User: The target is glucokinase from Bacillales.

Target sequence: MKRNNAQLSQAEQLYGVGVDIGGTKIMIVIANQTGDIVYRKKVNTSGEFDVISEHITESLRAAGISLDQVVAMGFGVPGITNSEEGTVIEAPALQWNHLPFRECLQRYFDKPIFVDNDVNCTALGEKWLGSAKNSEDFVVVAIGTGVGSAIMANGSLVKGSSHMAGEVAYLVVEQDVLSDSVNAFGDFGQFEKKISGVALSQYGALPHELFEQYTRGDEKSKAIIQQFVTDLSIGIANMVSLLNPQKVILCGGVSQSLGPVLELIRSTVSSLTPIPTSIELTSIGEEAGAIGAVALAFEKAGMDLNRGDWHENAYRTQLS

Starting minibinder sequence: MKKTLFKSKDIEVVQEGDEVKLIDRKTGEILYTLKLKGPISFLTVTWENDDGEKVQIFIFVKKQ

Backbone model:
């Protein structure tokens, strides 16, 4: 009779691997169950799973962490994901279309694999280790090359019926309609055309340079940045009136330049909606997505990150 | 005192004081006995179930 091949071991620390896959860069974070980050690395993006898996393997080796200590691995991906199936419905920047993401990575790692949208992972990171720790209702607005958002309501991410909740790039206002400006799926959205880093770059300077010029009193940059603040504040005010969030957290590369106009954004939003909210810049910065991917891994494995402890009973994760 | 930490059709994990035992439920054999190192421990248990799935659980345990 073949004996059961079960094994039992004891560890003082368990780890999660979080990977934020961007169009240009991949951020890898390894953290323990209490939120201590023990490894971080940024590499150039590849859509090839053997390259992605080698980066993860090298990161574990560099951190001195064996795979046996890893609870799970979480991934943030640009575009549309079905987290329950572990599939990427569409990520054009990576040339992924209806990709069985979990299955592809499962060939390299005998560990649970979880995937979500990159901005959803950013929201999980802000909830775990950022300024949203004590918030059950908040919005993250990511302003970079494009614009996206994530919505936490009643302590849970809002996914939407087709996994597209929070696609604020496609917000419209009356002037868009009057100008015969319409959204098309796959194109830059009307809101995104007003406030993204790509939109700001059309003025012949990097976004941060425009904000520097504004701070110095340059009249052309002042007009540009005032229009940006107005457009952003309209979008935020509408989100606030729809969702009543405790806070709105601004992140992404453009948000690094928003300090000088943050009070103007706050005052403009408060003039547009009577519903109170706190408007803040990310305290975590560019690692929030990877940190959130670790949080995804731990939560799917059964950790209650809101309480800061594991459930007293055993947690089951599927390895294959 | 004996406390069942986890039980499936394949394995059982029990705590007796500062010891944890992994039991094969098909044979009744104690496969492992592990002494808890501190007042709080994280245990990893892995096995293959009848469907051929590799299962891993994590057990948060306190010394009795």
């Amino acid at each position: 009779m073949k004996r059961n091949n079960a094994q039992l071991s004891q560890a003082e620390q368990l780890y999660g691997v979080g990977v934020d896959i961007g169009g240009t860069k991949i951020m890898i974070v390894i953290a323990n169950q209490t939120g201590d980050i023990v490894y971080r690395k940024k590499v150039n993006t590849s859509g090839e799973f053997d390259v992605i898996s080698e980066h993860i393997t090298e990161s574990l080796r560099a951190a001195g962490i064996s795979l046996d200590q890893v609870v799970a691995m979480g991934f943030g991906v640009p575009g549309i994901t079905n987290s329950e199936e572990g599939t990427v419905i569409e990520a054009p920047a990576l040339q992924w279309n209806h990709l069985p993401f979990r299955e592809c990575l499962q060939r390299y790692f005998d560990k649970p694999i979880f995937v979500d949208n990159d901005v959803n992972c950013t929201a999980l990171g802000e909830k775990w280790l950022g300024s949203a720790k004590n918030s059950e209702d908040f919005v993250v607005v990511a302003i970079g090359t494009g614009v996206g958002s994530a919505i936490m309501a009643n302590g849970s991410l809002v996914k939407g019926s087709s996994h597209m909740a929070g696609e604020v790039a496609y917000l419209v206002v009356e002037q868009d309609v009057l100008s015969d400006s319409v959204n098309a799926f796959g194109d830059f959205g009307q809101f995104e055309k007003k406030i993204s880093g790509v939109a700001l770059s059309q003025y012949g300077a990097l976004p941060h340079e425009l904000f520097e010029q504004y701070t110095r009193g340059d009249e052309k940059s002042k007009a540009i940045i005032q229009q940006f603040v107005t457009d952003l504040s309209i979008g935020i005010a509408n989100m606030v009136s729809l969702l009543n969030p405790q806070k709105v957290i601004l992140c992404g590369g453009v948000s690094q330049s928003l300090g000088p106009v943050l009070e103007l954004i706050r005052s403009t939003v408060s003039s547009l909606t009577p519903i109170p909210t706190s408007i803040e810049l990310t305290s975590i910065g560019e690692e929030a997505g990877a940190i959130g991917a670790v949080a995804l891994a731990f939560e799917k494995a059964g950790m209650d990150l809101n309480r800061g402890d594991w459930h007293e009973n055993a947690y089951r994760t599927q390895l294959s | 005192m004996k406390k069942t930490l986890f039980k499936s059709k394949d394995i059982e994990v029990v705590q007796e004081g500062d010891e944890v035992k992994l039991i094969d439920r098909k044979t009744g054999e104690i496969l492992y006995t592990l002494k808890l190192k501190g007042p709080i421990s994280f245990l990893t248990v892995t096995w293959e179930n009848d469907d051929g799935e590799k299962v891993q659980i994590f057990i948060f345990v306190k010394k009795q």

Expert: Every structure here is a computed model of binder and target together, so the binding outcomes are predictions, not measurements.

User: The first candidate carries F42I in the binder's fifth strand. What happens?

Expert: The starting design has no reliable placement on the target, so F42 has no contacts to assign. The swap is predicted to improve binding, and this candidate becomes the working design. I42 forms a backbone-to-backbone hydrogen bond with target A11 and rests against target Q13 and L14. Isoleucine branches at its beta carbon, which favors strands, and it may fit this spot better than a bulky ring.

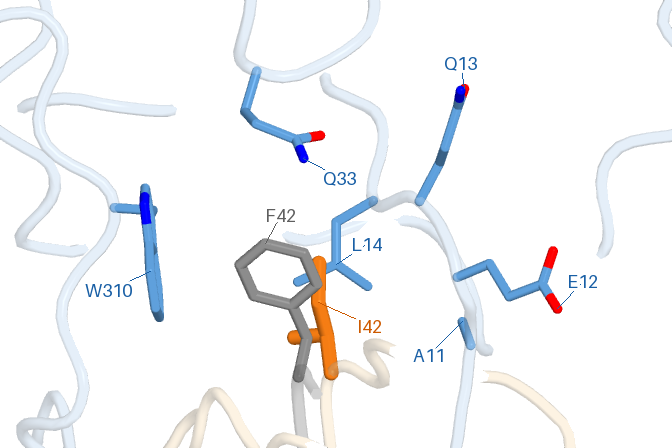
F42I beside target A11, Q13 and L14, with the old side chain gray, the new one orange and target residues blue. Each close-up shows one of several predicted models, with close polar atoms joined by dashes; the description keeps to bonds found in a majority of the models.

User: What about F6D, in the first strand?

Expert: Binder F6 lies against target A314. With aspartate there, predicted affinity decreases, so F6 stays. The binder no longer has a dependable bound position. Trading a hydrophobic ring for a small charged group probably removes useful packing, and may also destabilize the strand.

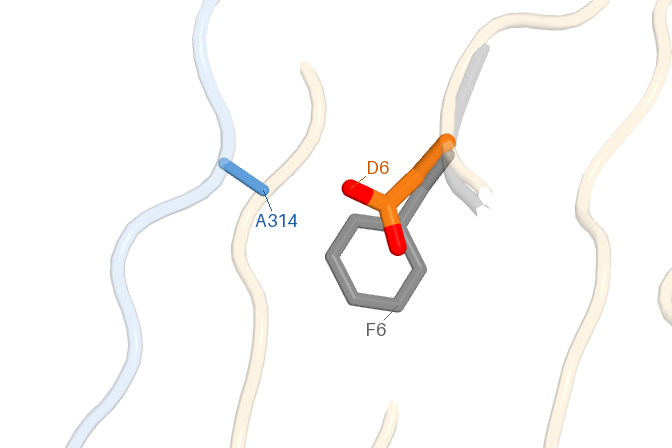
F6D near target A314, with the variant laid onto the earlier design's pose.

User: How does Y32W in the fourth strand fare?

Expert: Binder Y32 hydrogen-bonds to target Q7 and leans on both Q7 and L8. Predicted binding is essentially unchanged, and the working design keeps tyrosine. W32 gives up Q7 but still touches target L8 and forms a hydrogen bond to its backbone, so the loss and gain may cancel.

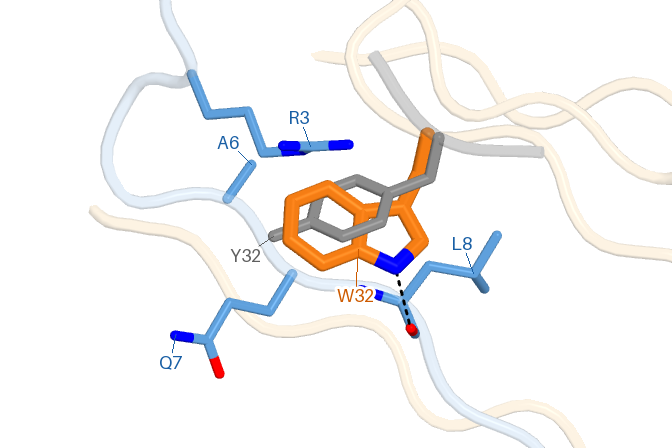
Y32W alongside target A6, Q7 and L8.

User: And the pair Y32N/K37T?

Expert: Y32 engages target Q7 and L8, while binder K37, in a loop, touches target Q10 and hydrogen-bonds to it through its own backbone. Predicted affinity holds about level, and neither swap is kept. N32 contacts target L8 and bonds to its backbone, and T37 preserves the bond to Q10. Elsewhere, binder Q56 gains a hydrogen bond to target K111, and binder F60 pairs backbones with target N313. These gains may offset the lost side-chain packing, though the two swaps cannot be judged separately.

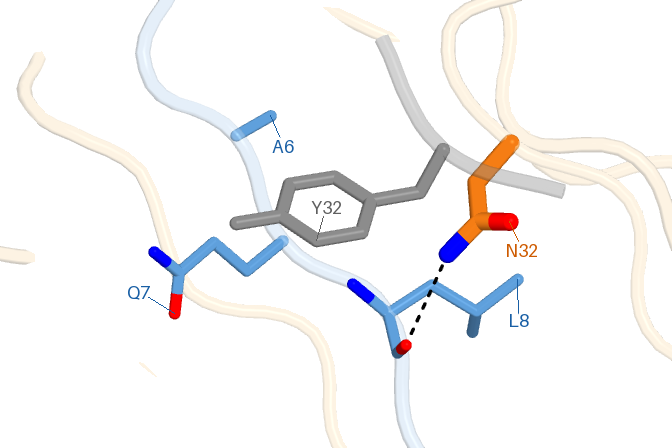
The Y32N swap next to target A6, Q7 and L8.

User: What does reversing a charge with K54E do?

Expert: K54, in the binder's sixth strand, forms a salt bridge with target D110 and meets target L319 through packing and a backbone hydrogen bond. The swap is predicted to impair binding and is dropped. No trustworthy arrangement of the complex emerges, plausibly because glutamate turns attraction to D110 into repulsion.

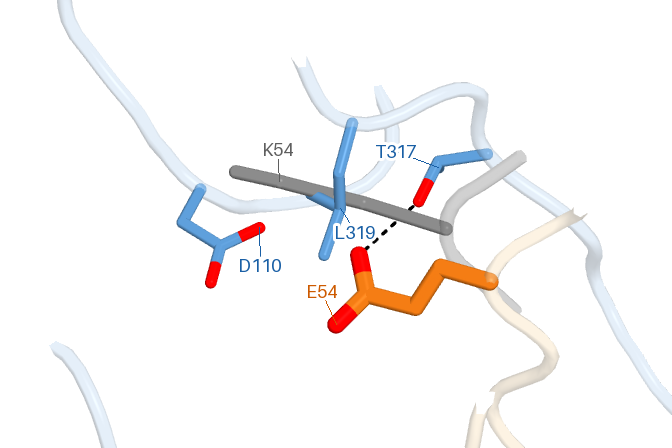
K54E with target D110, T317 and L319.

User: Farther along that strand, what comes of F60R?

Expert: Binder F60 nestles against target W310, H311 and Y315. Predicted affinity increases, and R60 joins the working design. Arginine only grazes W310, so the contacts do not explain the gain. One possibility is that a flexible, charged side chain suits a partly exposed position better than an aromatic ring.

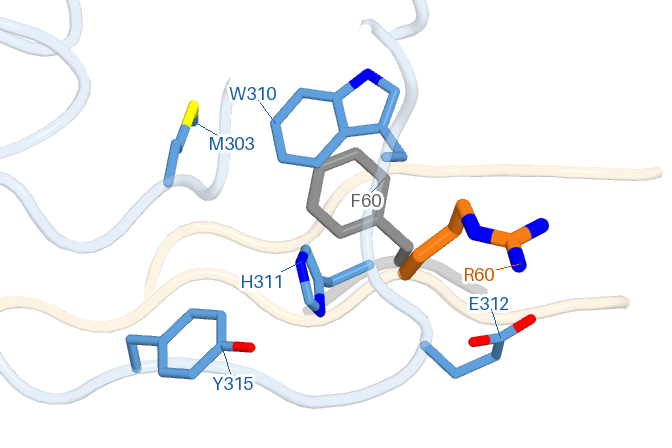
F60R among target W310, H311 and Y315.

User: With R60 in place, how does K54E turn out?

Expert: Binder K54 still makes its salt bridge to target D110. This time predicted affinity decreases sharply, and lysine is retained. The candidate again lacks a well-defined bound position. Losses in both backgrounds suggest that negative charge is unwelcome near this target aspartate.

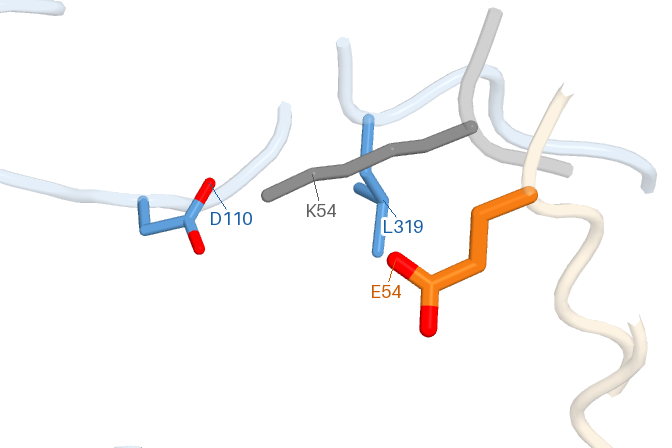
K54E near target D110 and L319.

User: What if position 60 changes again, with R60Y?

Expert: Binder R60 makes only light contact with target W310. Tyrosine is predicted to impair binding, so arginine remains. Y60 does settle against W310 and pair backbones with target N313, and binder K3 gains a salt bridge to target E312. Those additions leave the decline unexplained, but both aromatic residues tried here trail arginine, a reminder that more contact need not mean higher predicted affinity.

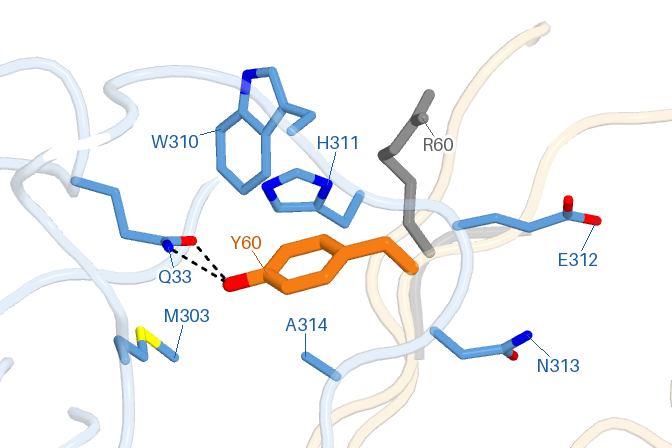
R60Y beside target W310, E312 and N313.

User: How about I42L, which exchanges one isomer for another?

Expert: Binder I42 pairs its backbone with target A11 and touches target L14. The result is a large decrease in predicted affinity, and I42 stays. With leucine, the binder cannot be placed with any certainty, just as with the original phenylalanine. Both lack beta branching, which suggests that this position depends on shape and strand preference as well as hydrophobicity.

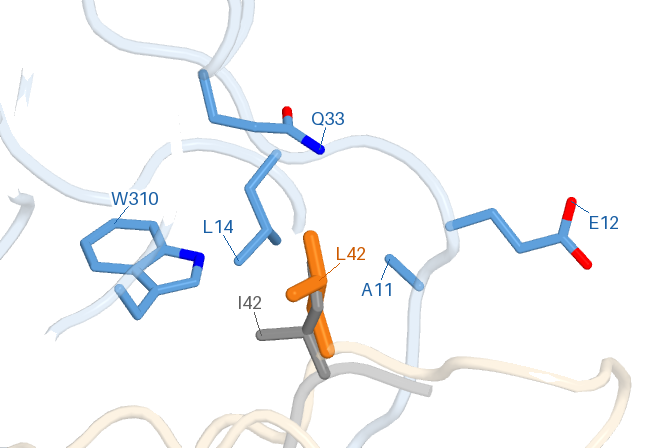
I42L close to target A11, E12 and L14.

User: The next candidate is L22T/E29W. What is predicted?

Expert: L22, in the binder's third strand, sits against target A6, Q7 and L8, whereas binder loop residue E29 has no consistent partner on the target. Together the swaps are predicted to impair binding severely, and both are discarded. No reliable complex results. Losing leucine's hydrophobic packing is a likely cause, but the bulky tryptophan could also contribute.

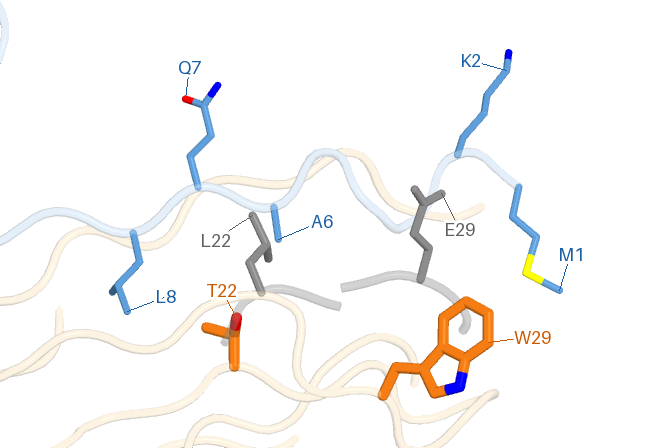
L22T/E29W with target M1, K2, A6, Q7 and L8.

User: What is the effect of K35Q, in the fourth strand?

Expert: Binder K35 uses its backbone to hydrogen-bond with target Q10. Predicted affinity hardly moves, so the working design stands. Q35 makes the same bond, and the side chain probably matters little because the main chain supplies the interaction.

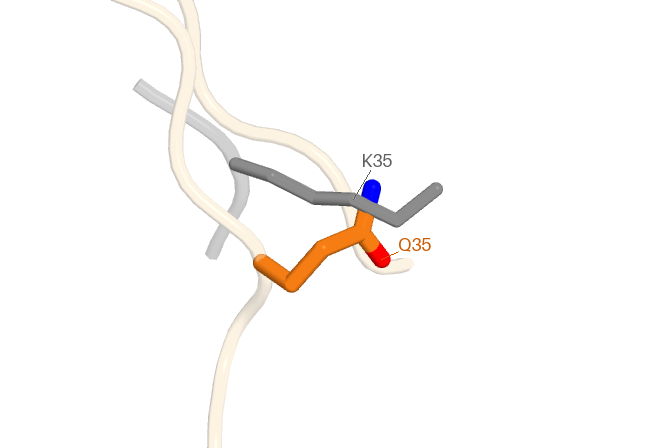
K35Q, with no target residue near enough to be drawn.

User: And K37Y, in the neighboring loop?

Expert: Binder K37 rests on target Q10 and bonds to it through the binder backbone. This swap is predicted to impair binding and is not carried forward. Y37 keeps both interactions, so the contacts offer no explanation. Since threonine is tolerated here in Y32N/K37T, the loop may simply accommodate a large ring poorly.

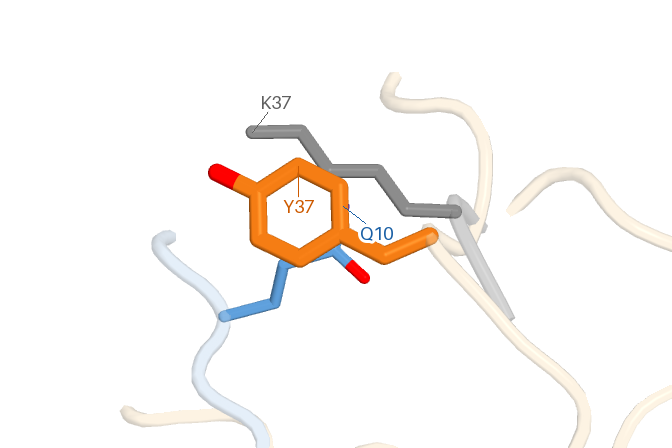
K37Y next to target Q10.

User: Back in the fifth strand, what does T44I do?

Expert: Binder T44 shares a backbone hydrogen bond with target S9. Isoleucine is predicted to improve binding and enters the working design. I44 keeps that bond and adds packing against target L14 and D68. Binder I42 also picks up target Q13, and binder Q56 bonds to target K111. Isoleucine preserves threonine's beta branching while offering more nonpolar surface, which probably extends the hydrophobic patch around L14.

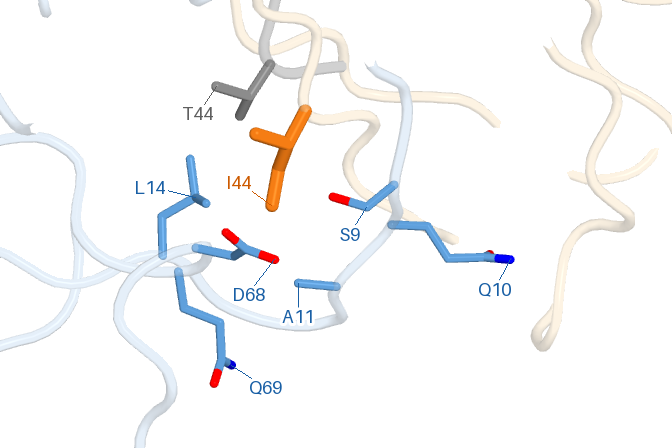
T44I amid target S9, L14 and D68.

User: What follows from introducing a negative charge with Y32D?

Expert: Binder Y32 now lies along target Q7 and L8. There is no appreciable change in predicted binding, and tyrosine stays. D32 touches L8 and hydrogen-bonds to its backbone, and binder V20 also reaches L8. Meanwhile, binder D24 loses contact with target N4, and binder E53 loses its salt bridge to target R316. Tryptophan, asparagine and aspartate all maintain contact with L8, which may explain this position's tolerance.

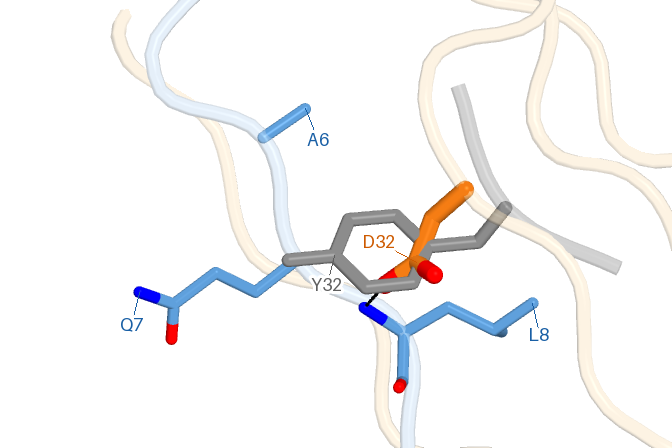
Y32D by target A6, Q7 and L8.

User: How does the candidate with I11L/I57V compare?

Expert: I11, in the binder's second strand, just brushes target N4 and A6, while I57, in its sixth, contacts target A314. Predicted affinity increases, and the working design takes both swaps. L11 rests more fully on A6, and V57 meets target E312. Binder L22 lets go of target Q7, and binder D24 of target N4. Subtle repacking may seat the strands better, but neither swap can be credited alone.

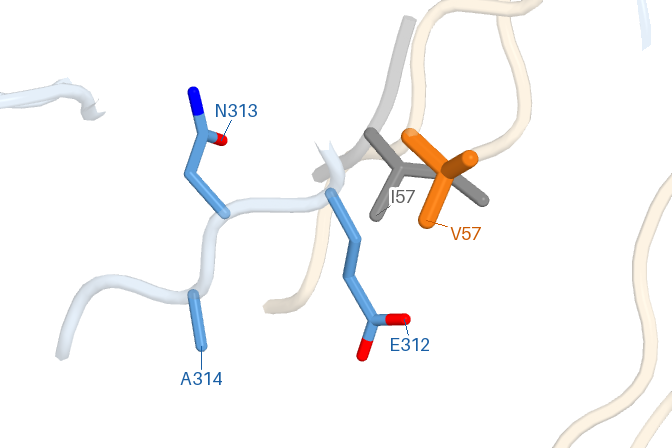
The I57V swap near target E312, N313 and A314.

User: What about a positive charge in the first strand, with F6K?

Expert: Binder F6 at this stage only skims target E312. Lysine is predicted to impair binding greatly, so F6 is kept. K6 skims the same residue, and binder Q56 loses a hydrogen bond to target N313. The local contact does not account for so large a drop. With both charges disfavored, the ring may be supporting the binder's own fold.

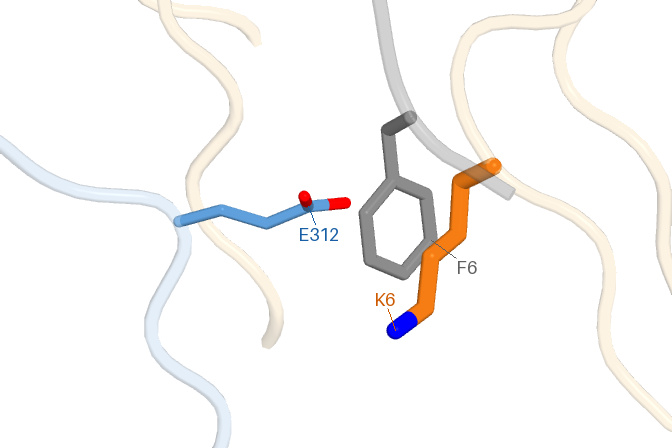
F6K beside target E312.

User: And E48N, in the fifth strand?

Expert: Binder E48 has only a glancing contact with target N5. Predicted affinity decreases steeply, and the swap is set aside. The binder adopts a different pose, with N48 lightly touching target Q106 and Q318. The original contact explains little, though losing the charge or introducing asparagine, a poor strand former, might disturb how the binder docks.

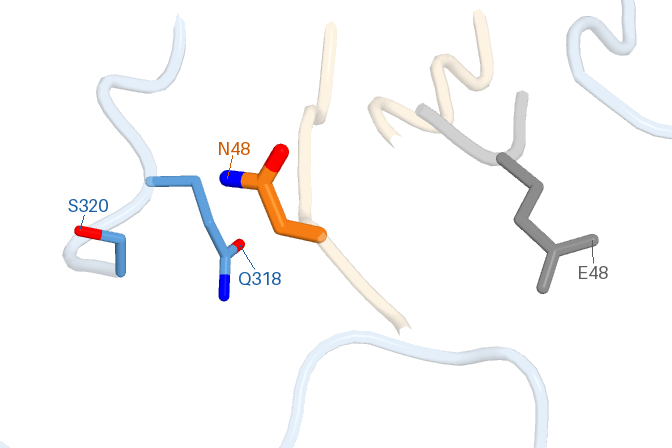
E48N near target Q318 and S320, with the old binder laid onto the new pose.

User: Which design comes out best overall?

Expert: It is the working design carrying I11L/F42I/T44I/I57V/F60R. Its predicted binding is far better than the starting design's, and its interface is modeled with confidence.

Final sequence: MKKTLFKSKDLEVVQEGDEVKLIDRKTGEILYTLKLKGPISILIVTWENDDGEKVQVFIRVKKQ

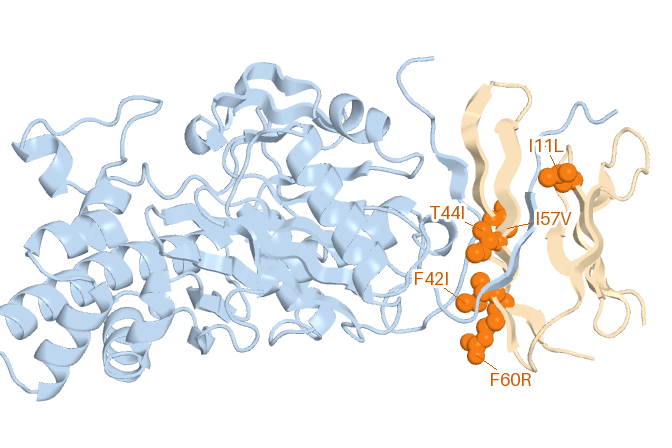
The whole final complex, with the target pale blue, the binder pale orange and side chains that differ from the start as orange spheres.

User: What does this target want from a binder?

Expert: The predictions favor backbone pairing with two stretches of the target. In the binder's fifth strand, I42, I44 and T46 pair with target A11, S9 and Q7. In its sixth, K54 and Q56 pair with target Y315 and N313, and Q56 adds hydrogen bonds to target V71 and K111.

Around that framework, they favor well-fitted hydrophobic side chains. Beta-branched isoleucines at binder positions 42 and 44 join F58 against target L14. Binder L22, L34 and L43 cover target L8, while binder L11 and W47 meet target A6. At binder position 60, arginine is preferred to phenylalanine or tyrosine. Position 32 accepts varied side chains, and position 35 takes glutamine as readily as lysine.

The binder changes they disfavor are a charge at 6, tyrosine at 37, leucine or phenylalanine at 42, asparagine at 48, glutamate at 54 and the L22T/E29W pair. They also favor keeping binder F6 and E48, even though neither makes much contact with the target.